Biochemist: The target is a SIR2-like domain-containing protein from Leeuwenhoekiella: MPRDPLDQLHSIRFRKPGIGSKSVLNPDQEKDFSRFLINALGPDVFVISTGLGLDVYYTYKQNCSAFITKNLWLFQETQENNRPVMLTEENHGRDVLNYFGTVVNTLVSYPLLLLSCCKKFMKQYHGIPHKSRLHILLYSSFQYHLHGLITDAKVPYVEKIKKLLNESDALDFEKFGDHEKLVNQYRKSQNLN

The starting minibinder is: SILEEYDQEIKELLGKKFMVAIKLFQAGEEEEKKAEEEIKILEKMVQEAFKEQEEEKAREAAQ

Predicted structure:
């Protein structure tokens, strides 16, 4: 049978339950975890925290969710007998790309958070010294869905988002602290715990 | 409007680039190089379309 072209594309999202829940990893832990996964799975790994959770996108011949989950624990510095329950959502193949578009659509009503997430994604993507096929795919999907959203719906900051897509302005990468503030505001407004 | 025509052009170019990125994802080494070159061309075309749209907006504001 013909092989699905996206058969090796996977993602898993981790999220902590509870009112005012904390990020799964802080920025330093996220960077360390990303490096670990690249060493274990190869260069086709992309790790990013958003207001919707900690996302791990990867290319591999098989589903690695159990391996990733087990090792995430080591980077959280959690106590074994007090480890919080984490919610997970896994995607495979084209569903990975649809989910990524769904994340963008979810943030349309939170324009400061949307802009902050776009800046974070762009900073991380452009900071990759040797971009893999996975990175190019995620970036192309990101651009396509984001442009579609801002042209089909009237969202604030559309011109700043277009400038990010145009890559004509210097990107401001010093706003990660603001990103966490916006994530916390979003989680409180959703009453999802 | 002319600005909306640029929006549609950019959407089509980004759609083409997305499809080529999917092709690259499954490509062998020789097809990989061809797909990477096509992605670079499409990215340049997207950037040019954004720049032309910005220039048109500035022209309209100056009138």
């Amino acid at each position: 049978m013909p092989r699905d072209p996206l058969d090796q594309l996977h993602s898993i999202r981790f999220r902590k339950p509870g009112i005012g829940s904390k990020s799964v990893l802080n920025p330093d832990q996220e960077k360390d975890f990303s490096r670990f996964l690249i060493n274990a799975l190869g260069p086709d790994v992309f790790v990013i925290s958003t207001g919707l959770g900690l996302d791990v996108y990867y290319t591999y011949k098989q589903n690695c969710s159990a391996f990733i989950t087990k090792n995430l624990w080591l980077f959280q510095e959690t106590q074994e007998n007090n480890r919080p329950v984490m919610l997970t959502e896994e995607n495979h193949g084209r569903d990975v790309l649809n989910y990524f578009g769904t994340v963008v659509n979810t943030l349309v009503s939170y324009p400061l958070l949307l802009l902050s997430c776009c800046k974070k994604f762009m900073k991380q993507y452009h900071g990759i010294p040797h971009k893999s096929r996975l990175h190019i795919l995620l970036y192309s999907s990101f651009q396509y869905h984001l442009h579609g959203l801002i042209t089909d719906a009237k969202v604030p900051y559309v011109e700043k988002i277009k400038k990010l897509l145009n890559e004509s302005d210097a990107l401001d990468f010093e706003k990660f602290g603001d990103h966490e503030k916006l994530v916390n505001q979003y989680r409180k407004s959703q009453n999802l715990n | 409007s002319i600005l909306e025509e640029y929006d549609q052009e950019i959407k089509e170019l980004l759609g083409k680039k997305f499809m080529v990125a999917i092709k690259l994802f499954q490509a062998g080494e020789e097809e990989e190089k061809k797909a990477e070159e096509e992605i670079k061309i499409l990215e340049k075309m997207v950037q040019e379309a954004f720049k032309e749209q910005e220039e048109e907006k500035a022209r309209e504001a100056a009138q």

Where do they meet?

Structural biologist: Two binder helices lie against a mostly helical site, including target residues Arg133 to His147. Every structure and binding effect here comes from calculation, not measurement. Substituted residues are the binder's, and their partners the target's. Each trial is compared with the reference, the best design so far.

Biochemist: What about leucine in place of Asp7, valine in place of Phe18 and threonine in place of Phe25?

Structural biologist: Asp7 pairs with Lys162, Phe18 contacts Leu97, Leu137 and Tyr144, and Phe25 contacts Leu6, Leu9 and Leu134. The trial is predicted to weaken binding greatly. No reliable pose emerges; smaller side chains probably leave hydrophobic surface uncovered.

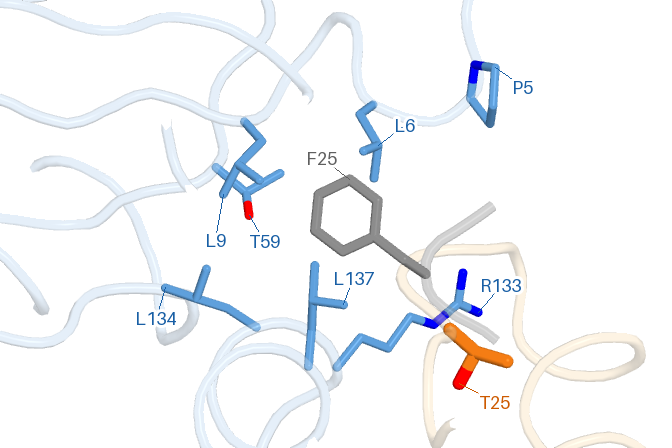
Threonine in place of Phe25 near target Leu6, Leu9 and Leu134, with old side chain gray, new orange and target blue. These views use one predicted model apiece and draw its polar contacts as dashes; only those that persist from model to model count as bonds in the text.

Biochemist: Glutamate in place of Lys17, with asparagine in place of Gln53?

Structural biologist: Lys17 hydrogen-bonds to Ser140 and Gln143; Gln53 grazes Lys162. This is a far poorer predicted binder, without a dependable pose. Losing lysine's hydrogen-bond donor may contribute.

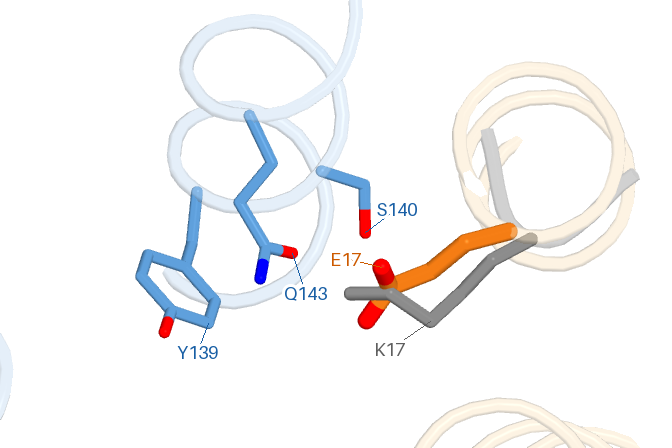
Glutamate in place of Lys17, near target Ser140 and Gln143.

Biochemist: Proline in place of Lys17, phenylalanine in place of Leu24 and leucine in place of Ile39?

Structural biologist: Lys17 has those same partners, Leu24 and Ile39 touch Ile136, and Leu24 also meets Arg133. The combination is computed to be very unfavorable. Its placement is uncertain; proline plausibly disrupts the first helix.

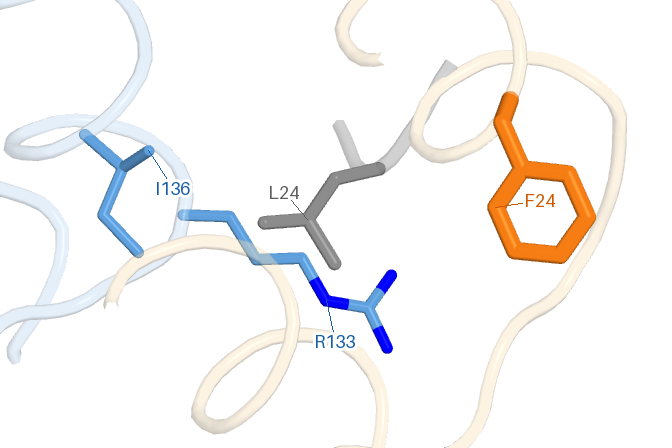
Phenylalanine in place of Leu24, near target Arg133 and Ile136.

Biochemist: Glutamine in place of Ile10, and phenylalanine in place of Leu14?

Structural biologist: Both original residues touch His147; Leu14 also meets Gln143 and Tyr144. Predicted binding weakens sharply. Those contacts persist, but the binder shifts, perhaps to accommodate the ring, and its Phe18 leaves Leu97.

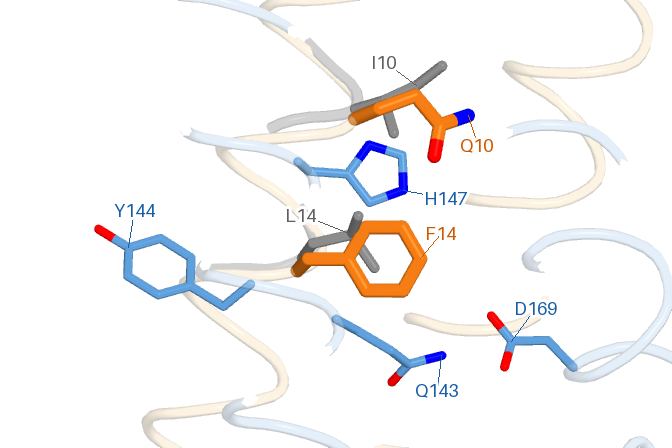
Glutamine in place of Ile10 and phenylalanine in place of Leu14, near target Gln143, Tyr144 and His147.

Biochemist: Tyrosine in place of Leu14, tyrosine in place of Phe25 and leucine in place of Lys44?

Structural biologist: Leu14 lies against Tyr144, Phe25 sits among leucines beside Thr59, and Lys44 has no lasting partner. The trial is predicted to strengthen binding and becomes the reference. Tyr14 keeps leucine's contacts, Tyr25 adds hydrogen bonds to Thr59 and, through backbone, Arg133, and Leu44 reaches Phe173, Phe176 and His179. Polar anchoring and hydrophobic burial may both help; their shares are unknown.

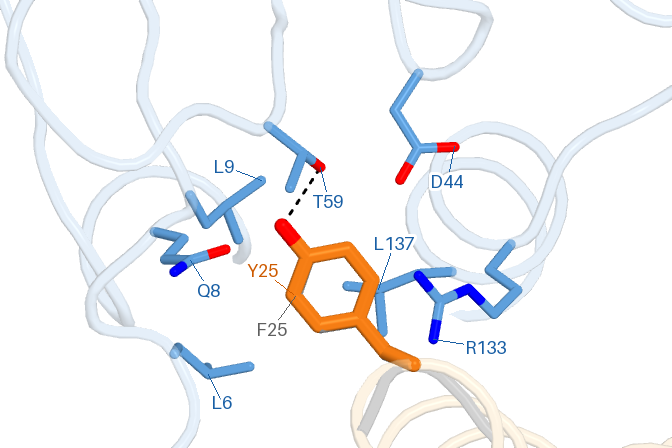
Tyrosine in place of Phe25, near target Leu6, Thr59 and Arg133.

Biochemist: Glutamate in place of both Ile22 and Gln26?

Structural biologist: They rest on Leu137 and Pro5, respectively. The result is a much poorer predicted binder. The pose moves and neither glutamate finds a stable partner, suggesting that charge suits this nonpolar patch badly.

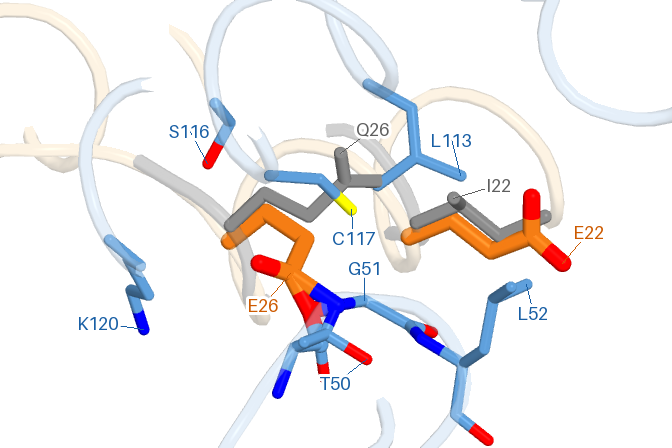
Glutamate in place of Ile22 and Gln26, with target Leu52, Leu113 and Lys120.

Biochemist: Tryptophan in place of Tyr14, asparagine in place of Phe18 and glutamate in place of Gln53?

Structural biologist: The original rings both contact Tyr144, and Gln53 skims Lys162. These substitutions are computed to be strongly unfavorable. Trp14 adds Leu165 and Glu53 pairs with Lys162, but Asn18 retains only Ser140. Lost ring packing probably outweighs the gains.

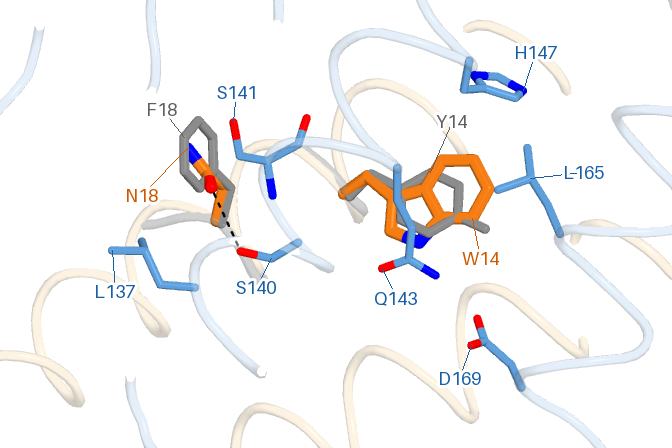
Tryptophan in place of Tyr14 and asparagine in place of Phe18, near target Leu137, Ser140 and Leu165.

Biochemist: Arginine in place of Lys11, with glutamate in place of Ile22?

Structural biologist: Lys11 brushes Tyr144 and His147; Ile22 touches Leu137. The pair is predicted to weaken binding severely. No credible pose results, and charge beside Leu137 is again a suspect.

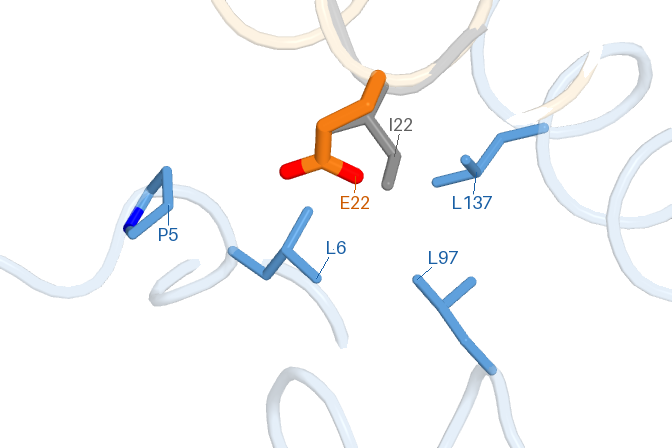
Glutamate in place of Ile22, near target Leu97 and Leu137.

Biochemist: Tryptophan in place of Leu24, arginine in place of Ala27 and glutamine in place of Glu43?

Structural biologist: Leu24 contacts Arg133 and Ile136, Ala27 grazes Arg133, and Glu43 touches Phe173 near the like-charged Asp169. Predicted binding is far weaker, with no trustworthy pose. Bulk and positive charge beside Arg133 may be responsible.

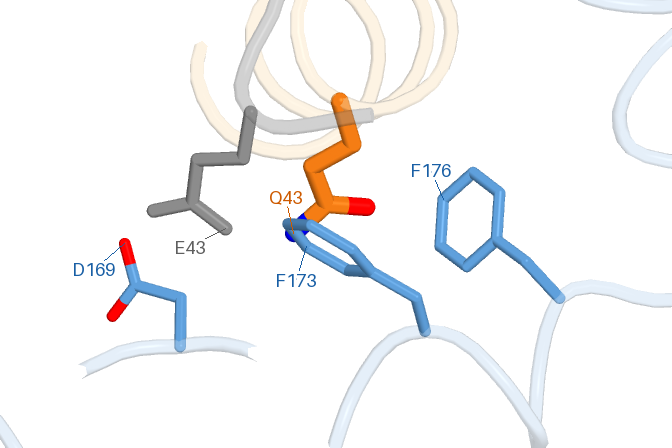
Glutamine in place of Glu43, near target Asp169 and Phe173.

Biochemist: Asparagine in place of Phe18, with tyrosine in place of Glu38?

Structural biologist: Phe18 spans Leu97 to Tyr144, and Glu38 hydrogen-bonds to Tyr186. This makes a much poorer predicted binder. The pose is unresolved, though losing the ring at 18 is a plausible cause.

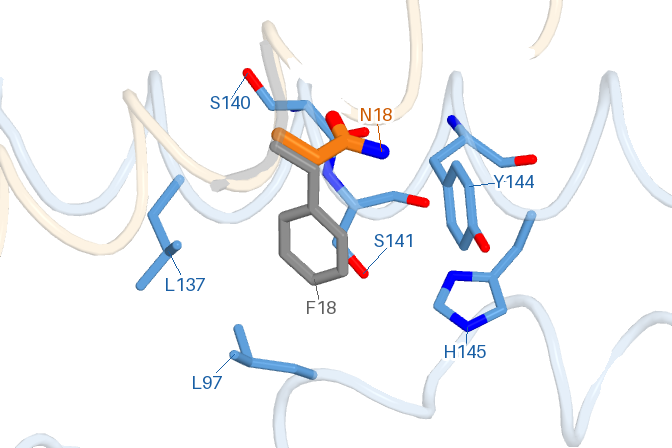
Asparagine in place of Phe18, near target Leu97, Leu137 and Tyr144.

Biochemist: Arginine in place of Lys11, with leucine in place of Glu36?

Structural biologist: Lys11 only skims Tyr144 and His147, and Glu36 lacks a steady partner. This is a far better predicted binder and the new reference. Arg11 hydrogen-bonds to Thr151 and forms a salt bridge with Asp152, Leu36 brushes Ile136, and binder Lys17 now pairs with Asp169. Arginine's reach probably helps, though its effect isn't isolated. Its earlier pairing likely suffered from Glu22.

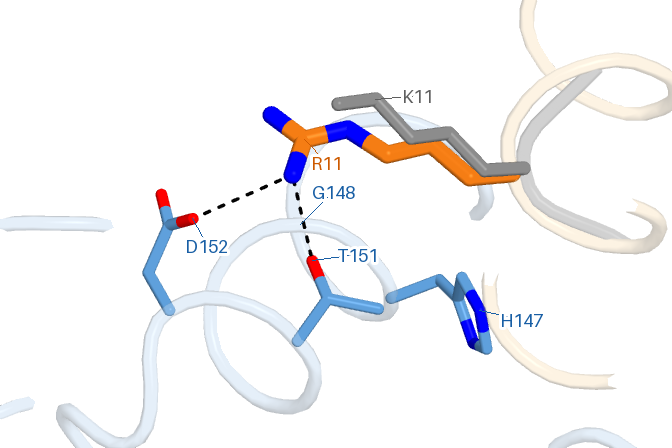
Arginine in place of Lys11, near target Thr151 and Asp152.

Biochemist: Glutamate in place of Gln26, isoleucine in place of Leu44 and alanine in place of Lys57?

Structural biologist: Gln26 touches Pro5, Leu44 contacts Phe173, His179 and Val183, and Lys57 pairs with Glu159. The trial is computed to be unfavorable. Glu26 and Ile44 keep those partners, so the likely cost is lost salt bridges, from binder positions 57, 7 and 17.

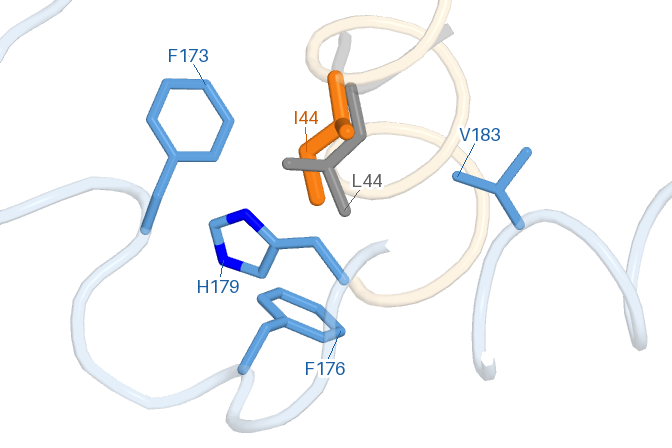
Isoleucine in place of Leu44, near target Phe173, His179 and Val183.

Biochemist: Tyrosine in place of both Asp7 and Glu43?

Structural biologist: Asp7 pairs with Lys162, while Glu43 lies against Asp169. Together they are predicted to weaken binding greatly. No pose is convincing; losing the salt bridge may outweigh any relief of repulsion.

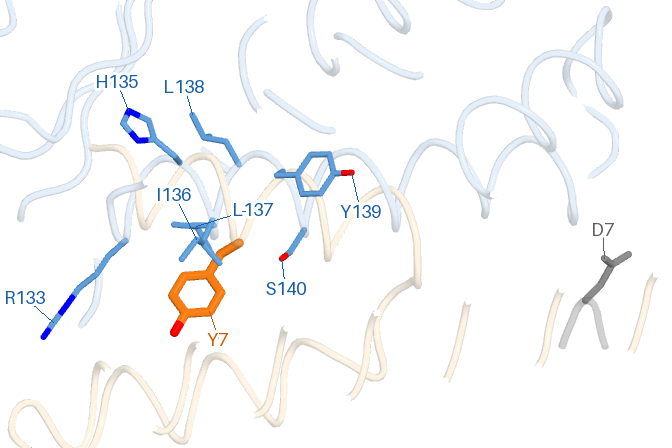
Tyrosine in place of Asp7, with target Arg133, Ile136 and Ser140.

Biochemist: Tryptophan in place of Phe18, methionine in place of Gln26 and alanine in place of Ile39?

Structural biologist: Phe18 reaches Leu97 and Leu137, Gln26 touches Pro5, and Ile39 grazes Ile136. Predicted binding drops steeply. Met26 keeps Pro5, but Ala39 loses contact and Trp18 misses both leucines, suggesting that shape matters beyond aromaticity.

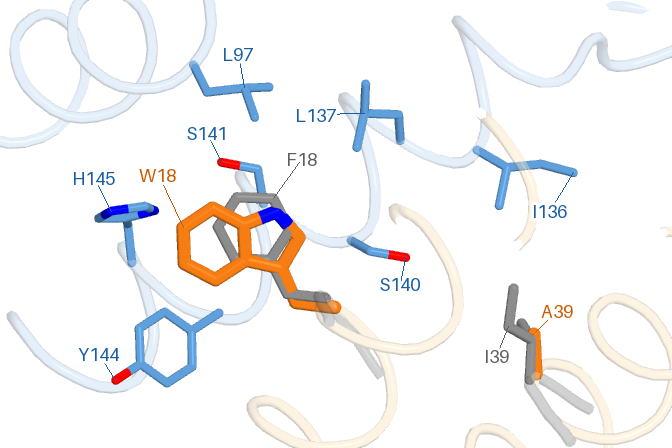
Tryptophan in place of Phe18 and alanine in place of Ile39, near target Leu97, Ile136 and Leu137.

Biochemist: Phenylalanine in place of Tyr25, glutamine in place of Ala27 and tryptophan in place of Glu32?

Structural biologist: Tyr25 hydrogen-bonds to Thr59, and all three engage Arg133, Glu32 through a salt bridge. The set is computed to be highly unfavorable, with no reliable pose. The starting design accommodates Phe25, so disruption around Arg133 seems the likelier cause.

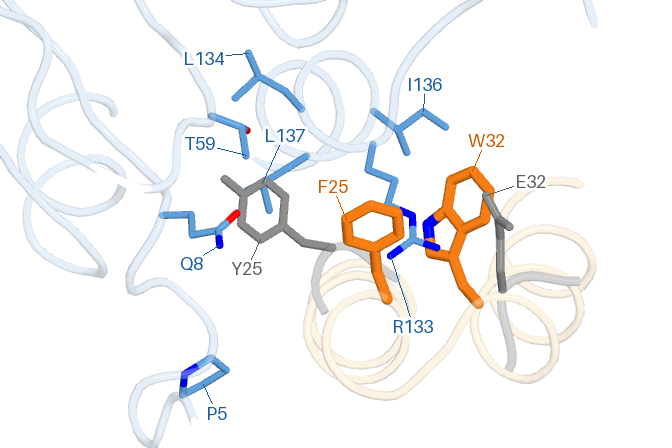
Phenylalanine in place of Tyr25 and tryptophan in place of Glu32, near target Thr59 and Arg133.

Biochemist: Phenylalanine in place of Leu42, asparagine in place of Glu43 and aspartate in place of Gln53?

Structural biologist: Leu42 touches Tyr186, Glu43 lies against Asp169, and Gln53 brushes Lys162. This is a poorer predicted binder. Phe42 keeps Tyr186, Asn43 grazes Asp172 and Asp53 pairs with Lys162. However, binder Lys16, Lys17 and Glu38 each lose a polar link, which may explain the decline.

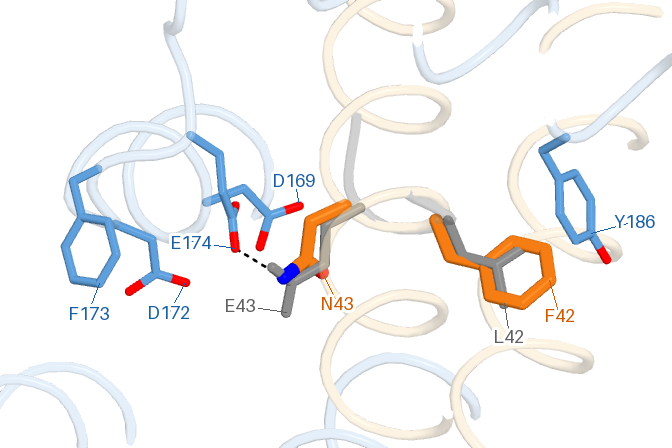
Phenylalanine in place of Leu42 and asparagine in place of Glu43, near target Asp169, Asp172 and Tyr186.

Biochemist: Which design comes out best?

Structural biologist: The one carrying Arg11, Tyr14, Tyr25, Leu36 and Leu44, a far better predicted binder than the start: SILEEYDQEIRELYGKKFMVAIKLYQAGEEEEKKALEEIKILELMVQEAFKEQEEEKAREAAQ

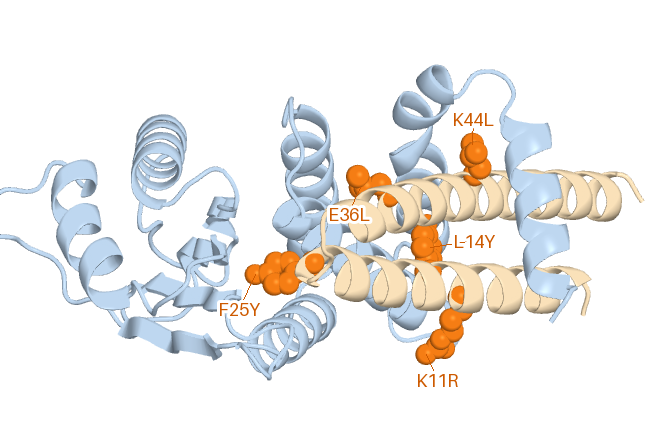
The final complex, target pale blue and binder pale orange, with substituted side chains as orange spheres.

Biochemist: What does this target want?

Structural biologist: The predictions favor a hydrophobic core: binder Phe18 against Leu97 and Leu137, Tyr14 against Tyr144, Tyr25 among the leucines beside Thr59, and Leu44 against Phe173. Around it they favor complementary charges: binder Arg11 with Asp152, Lys17 with Asp169, Asp7 with Lys162, Glu32 with Arg133 and Lys57 with Glu159. They disfavor replacing Phe18, glutamate at binder position 22, proline in the first helix and added bulk near target Arg133. Because substitutions come in groups, each individual preference remains an inference.